Nanobody edits at an acidic surface of arsenate reductase

A lone methionine lies among aspartates and glutamates at the site examined here, a mostly helical surface of arsenate reductase from Sphingomonadaceae. The binder is a 126-residue nanobody, edited one step at a time from the best design so far, called the baseline. Every statement about binding, like every structure, comes from computation rather than measurement.

Target sequence: MTKTATMTFNPRCGTARKTKAILEEEGYDVTVIEYLKTPLSRDELKRLYDRAGMSAKDGLRAKEQIAKDMNLADASDDEILDAMVEHPILVNRPLVETEKGVILARPQDEVRKIL

Starting nanobody: EVQLVESGGGLVQPGGSLRLSCAASGFTFSEKIMSWVRQAPGKGLEWIGRIFRSGSTKYNPSLKSLVTISRDNSKNTLYLQMNSLRAEDTATYYCARGLIGSDSSGGVYRSEGAYWGQGTTVTVSS

A model of the two together, with the target as the first chain:
């Protein structure tokens, strides 16, 4: 039986690459979601955050200029989810799902909590 | 095809009120953030406000006391209620789909995939 993981992935993100390397070293078959090209749906984002015990605010890349200009740090979780669907750059990564759970692996070693 | 068609513009006296409508088609209206933007003659674009899927709203702080945005998802229609109109509110008013305005500056950015209507003109004059 093959251990499987799915992760949001930006190849330009060092943390994402390191997280993928940890998963592969641990014997996982890793499926990447290039979420900037194929965005996650609102329902899928909410499902992942709920499973991670995270709010949408916890998953927001608050330092992005669009997040600052629109004061998303002060927005409700529903408003943040709506914005993430329209602007996937707002989704912090890597968000990793295994059989054991979902975690935002920042720093990358956090992924070991769901291995 | 995505279409946004504004209506309800016209001549109004200072102190008056006006409600603009935006008929949307070609997409699932209830699932989208919608915005209002205006452009006064000879000026740049100014963001008025937006309305989220939930119906919650955010407004340009300089216009907040003058405007109310609402939506009717059963009619695929976005509304802009304007009150206590002044000559400086003379502008072309545009309906837009998307998250496009700055809450702090009232500026408007280009958003990939944003769609704009043709606009409706409001003139506030004695």

Residues are numbered sequentially along each chain, without an antibody numbering scheme. In the starting model, the binder's CDR1 and CDR2 loops meet the target helix carrying E79, D82 and E86, while CDR3 covers target I66, D69, M70 and H87.

The first step is R53E in CDR2, and predicted binding strength is far lower than for the starting design. Binder R53 lies against target R42 and D82, holding D82 through a salt bridge and a backbone hydrogen bond. The variant has no reliable docked structure, but placing a glutamate beside an aspartate plausibly turns attraction into repulsion.

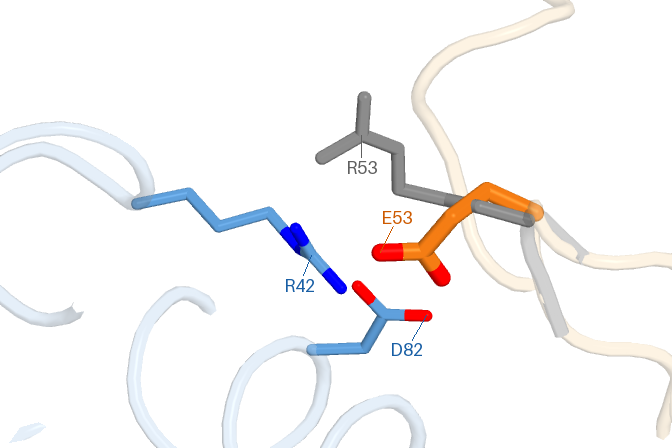
R53E laid onto the earlier pose, with the old side chain in gray, the new one in orange, and target R42 and D82 in blue. In every panel, a dashed line is a polar contact in that particular model; the discussion ignores those that don't recur across predictions.

The F52I edit in CDR2 sharply reduces predicted affinity. The ring of binder F52 rests on target E79, whereas the isoleucine variant cannot be placed with confidence. A smaller, branched side chain may be a poor substitute for that flat surface.

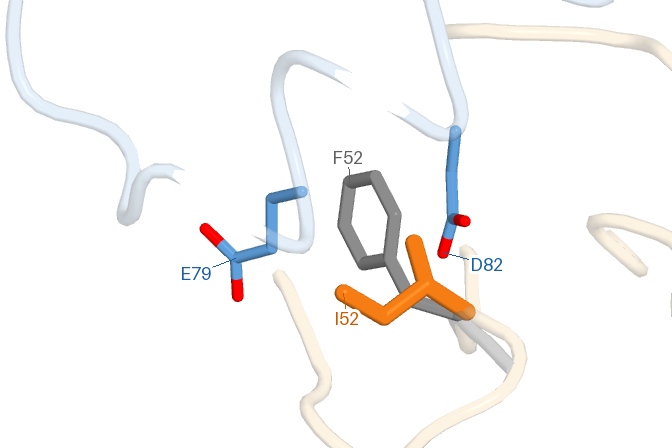
F52I laid onto the earlier pose, with target E79 and D82.

With R53Q in place, modelled binding is weaker than for the baseline. Glutamine still touches target D82 and hydrogen-bonds to its backbone, but the salt bridge and the contact with target R42 are gone. Binder F52 and S54 gain contacts while I33 and L99 lose some. The penalty is milder than for glutamate, as might be expected of a neutral residue beside an acid.

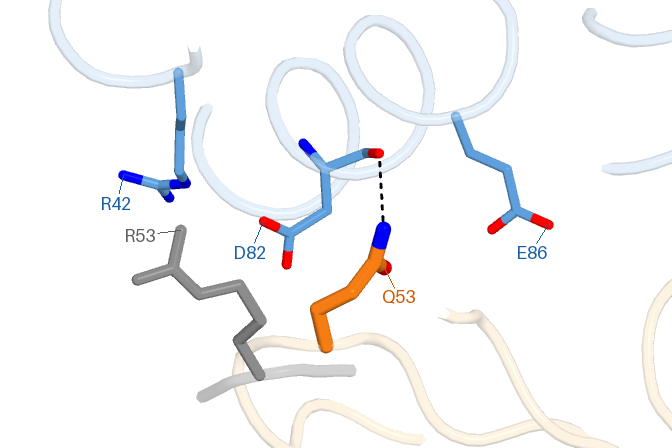
R53Q with target R42, D82 and E86.

Y109V in CDR3 is predicted to be favorable for binding, and it becomes the baseline. Binder Y109 covers target I66, D69 and M70 and hydrogen-bonds to D69, while valine only grazes D69. Salt bridges appear from binder K58 to target E79 and from binder R110 to target D69. In exchange, binder R53 loses its salt bridge to target D82, and binder L99 and S102 lose hydrogen bonds to target H87 and D69, respectively. The gain therefore seems indirect: removing the bulky ring may let the nanobody settle where other basic residues reach the target's acids.

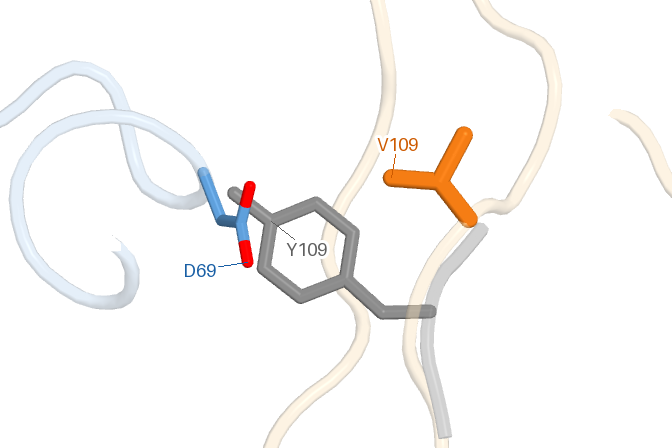
Y109V with target D69, the old binder laid onto the new pose.

Against this new baseline, I33L in CDR1 greatly lowers predicted affinity. Binder I33 fits against target D82, A83 and E86, and its backbone hydrogen-bonds to E86. The variant gives no dependable pose. Leucine has the same size but branches farther from the backbone, which suggests that shape matters here.

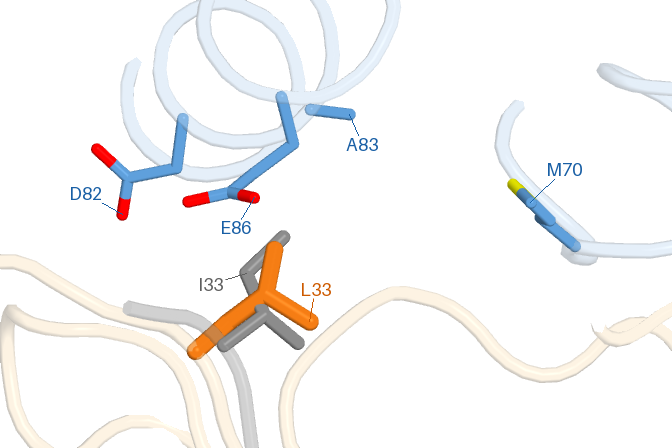
I33L with target M70, D82, A83 and E86.

In the S56Y variant, computed recognition of the target is much poorer. Binder S56 in CDR2 touches target E79 and hydrogen-bonds to it. Tyrosine carries its hydroxyl much farther out and may not fit, although the variant's placement is too uncertain to show this.

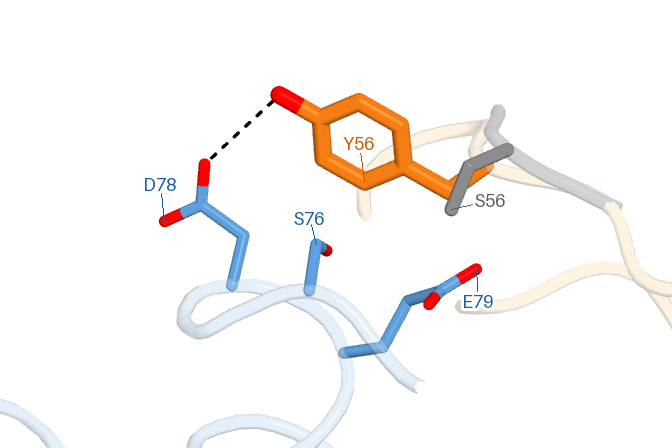
S56Y with target S76, D78 and E79.

Predicted binding strength for the R110K variant falls far below the baseline. Binder R110 in CDR3 forms a salt bridge with target D69, but lysine finds no lasting contact. Positive charge alone appears insufficient, and arginine's longer reach and broad guanidinium group probably make the pairing possible.

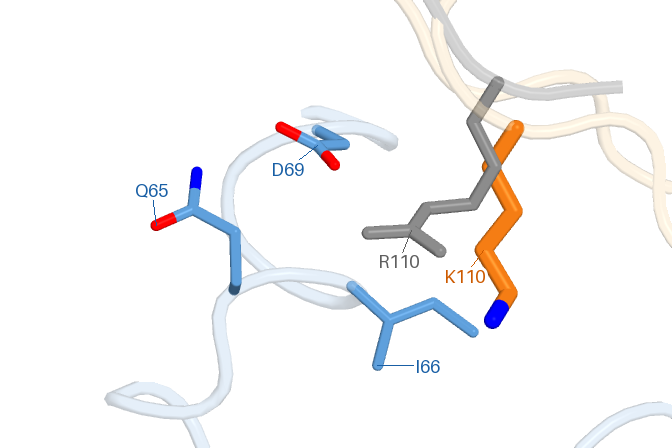
R110K with target Q65, I66 and D69.

The R50I edit in CDR2 strongly reduces modelled affinity. Binder R50 lies along target M70 and hydrogen-bonds to its backbone, and no convincing complex emerges with isoleucine. A hydrophobic residue might seem suited to methionine, but this one is shorter and cannot supply the side-chain hydrogen bond.

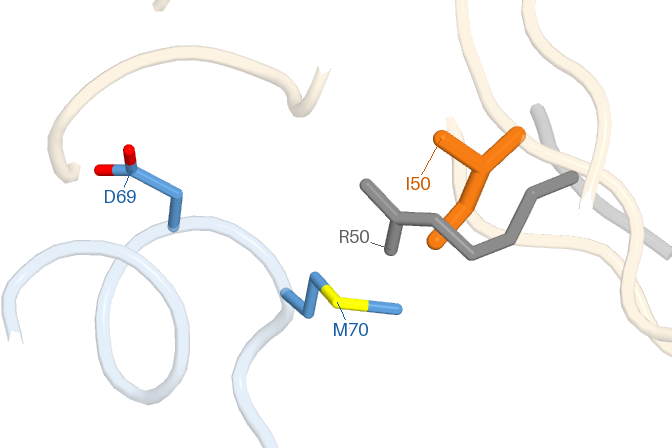
R50I with target D69 and M70.

With L99F in CDR3, binding is expected to be much weaker than for the baseline. Binder L99 nestles among target I66, M70 and H87. Phenylalanine keeps the latter two but loses I66, suggesting that the rigid ring fits this patch less well despite its greater size.

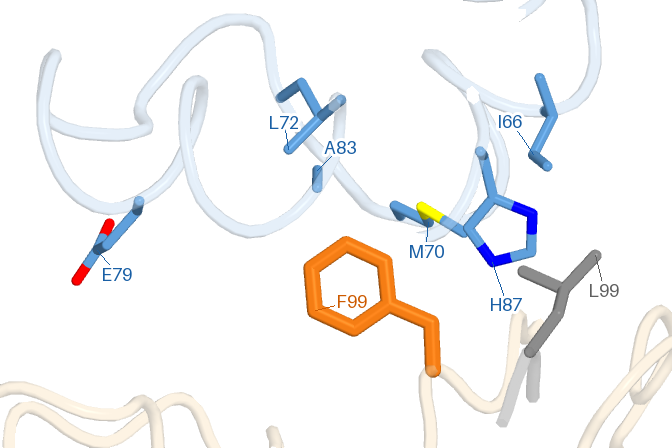
L99F with target I66, M70, L72, E79, A83 and H87.

F52R is predicted to be highly unfavorable for binding. In the baseline, binder F52 spans target E79 and D82. Arginine could in principle pair with either acid, yet the variant has no trustworthy pose. The ring's packing may be worth more here than a complementary charge.

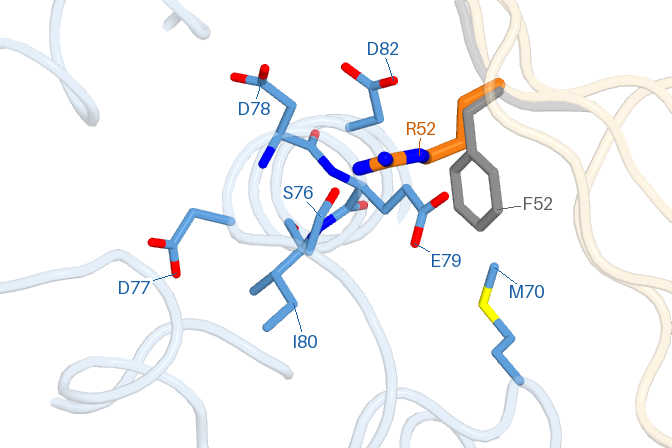
F52R laid onto the earlier pose, with target residues including D78, E79 and D82.

Relative to the baseline, I33R lowers computed affinity by a wide margin. The edit replaces a compact side chain seated on target D82, A83 and E86, and leaves the binding geometry unresolved. As with leucine, a mismatch of shape is plausible, and the nearby acids apparently do not compensate.

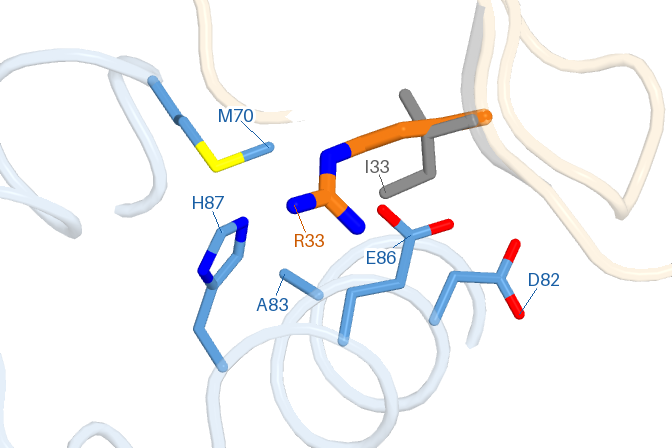
I33R laid onto the earlier pose, with target M70, D82, A83, E86 and H87.

In the G101R variant, predicted recognition of the target is far poorer. Binder G101 in CDR3 only brushes target D69, and the variant cannot be docked reliably, so contacts do not explain the loss. The loop may depend on glycine's small size or backbone freedom.

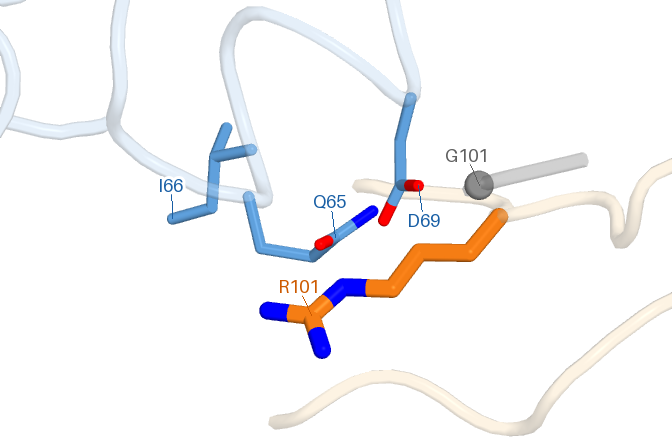
G101R with target Q65, I66 and D69.

Modelled binding strength for the neighboring S102R edit is also much lower than for the baseline. Serine and arginine alike make only marginal contact with target D69, but the variant loses the salt bridge between that residue and binder R110. The added arginine may disturb an existing charge pair without forming its own.

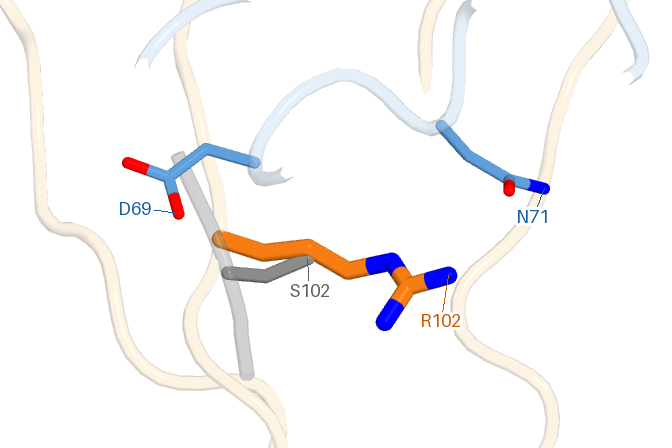
S102R with target D69 and N71.

The R53Q edit, now made alongside Y109V, again reduces predicted affinity. Glutamine touches target D82 and hydrogen-bonds to its backbone, but lacks the contact with target R42 and the bond from the binder backbone at this position to D82. Binder S54 gains hydrogen bonds to target D82 and binder F52 reaches target M70, while binder I33 loses touch with D82. This baseline has no salt bridge at binder R53, so arginine probably also contributes through packing or broader electrostatic attraction.

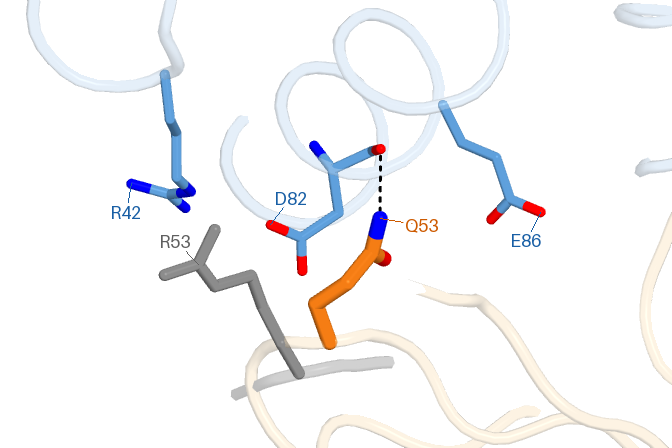
R53Q in the Y109V background, with target R42, D82 and E86.

With K58R in CDR2, predicted binding is stronger, and the edit joins Y109V in the baseline. Arginine keeps the salt bridge that lysine makes with target E79 and adds a hydrogen bond to the backbone of target D74. Its guanidinium group can serve both partners at once, which likely accounts for the gain.

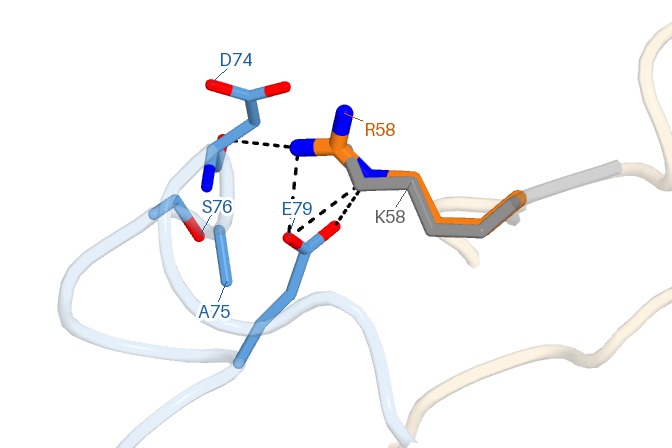
K58R with target D74, A75, S76 and E79.

I33L, repeated on this baseline, remains highly unfavorable for predicted binding. Leucine still touches target E86 but loses the backbone hydrogen bond to it and the contact with target D82. Binder R50, R58 and L99 also lose hydrogen bonds, and gains such as a salt bridge from binder K32 to target E86 do not make up the difference. A small change in branching seems to unsettle much of the interface.

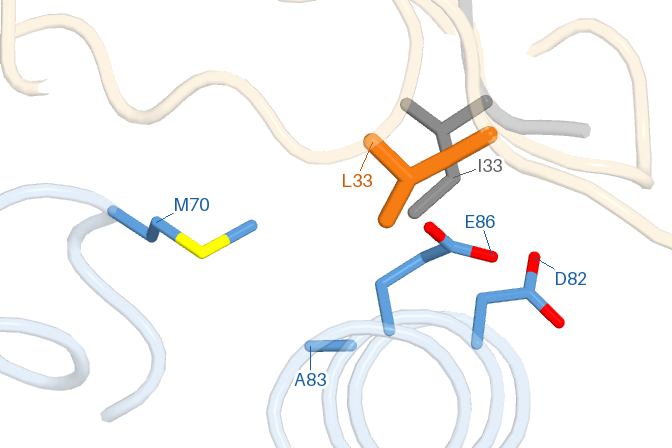
I33L in the Y109V and K58R background, with target M70, D82, A83 and E86.

Compared with the baseline, G101N lowers expected affinity. Asparagine, like glycine, only skims target D69 and M70. Nearby, binder I100 gains contact with target I66 and H87, but binder L99 leaves target M70 and A83, and binder R58 loses its bond to target D74. Together with G101R, this suggests that a side chain here changes how CDR3 sits.

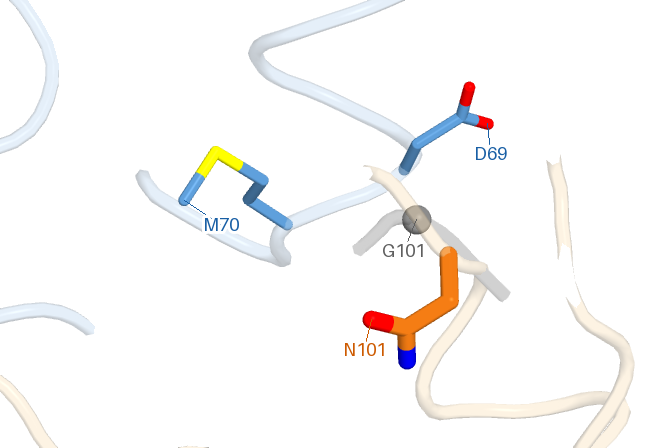
G101N with target D69 and M70.

In the F52H variant, modelled recognition of the target is poorer. Where phenylalanine rests on target E79 and D82, histidine lies against D78 and E79 and hydrogen-bonds to D82. Binder W47 and R50 gain contact with target N71, but binder R53 loses its hold on target D82 and binder I33 its hydrogen bond to target E86. The drop is smaller than with isoleucine or arginine, consistent with a preference for a flat ring.

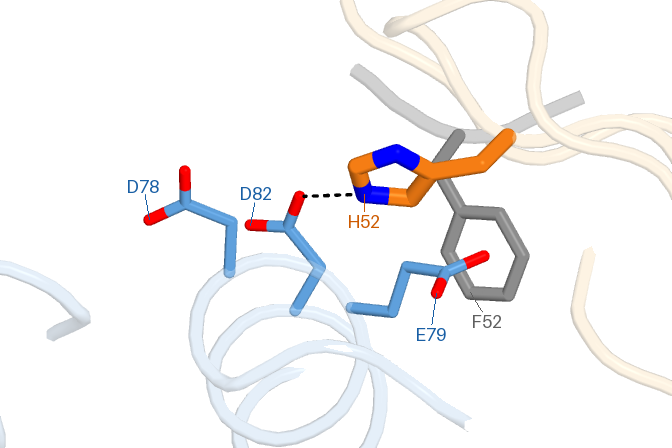
F52H with target D78, E79 and D82.

The best design overall carries Y109V and K58R. It is predicted to bind far better than the starting nanobody, and its interface is modelled with confidence.

Final sequence: EVQLVESGGGLVQPGGSLRLSCAASGFTFSEKIMSWVRQAPGKGLEWIGRIFRSGSTRYNPSLKSLVTISRDNSKNTLYLQMNSLRAEDTATYYCARGLIGSDSSGGVVRSEGAYWGQGTTVTVSS

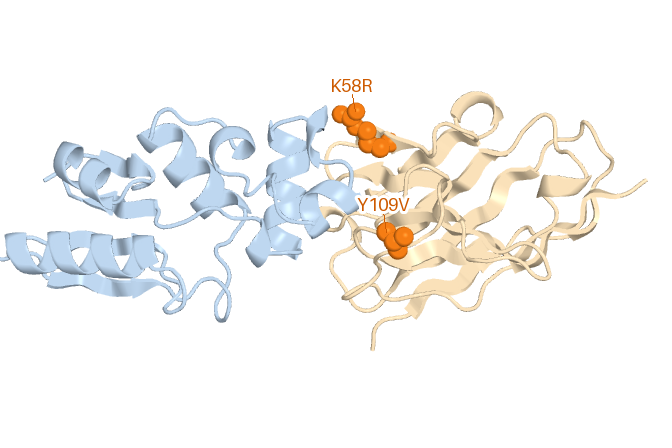
The whole final complex, with the target in pale blue, the binder in pale orange, and the changed side chains R58 and V109 as orange spheres.

Against this target, the predictions favor well-placed arginines around closely fitted nonpolar residues. Binder R58 links target E79 to the D74 backbone, binder R110 pairs with target D69 while lying on I66 and M70, binder R50 bonds to the target M70 backbone, and binder R53 rests on target D82. Among these, the preferred binder residues are a beta-branched I33 against target D82 and E86, an aromatic F52 over target E79 and D82, and an aliphatic L99 on target M70, A83 and H87. Small residues are favored at binder S56, G101 and V109.

The predictions disfavor adding bulk at those small positions, an acid facing target D82, and seemingly conservative swaps such as I33L and R110K. They also disfavor adding arginine merely because the surface is acidic, since it fares poorly at binder positions 33, 52, 101 and 102. Positive charge is favored where it can reach a partner and leave the surrounding packing intact.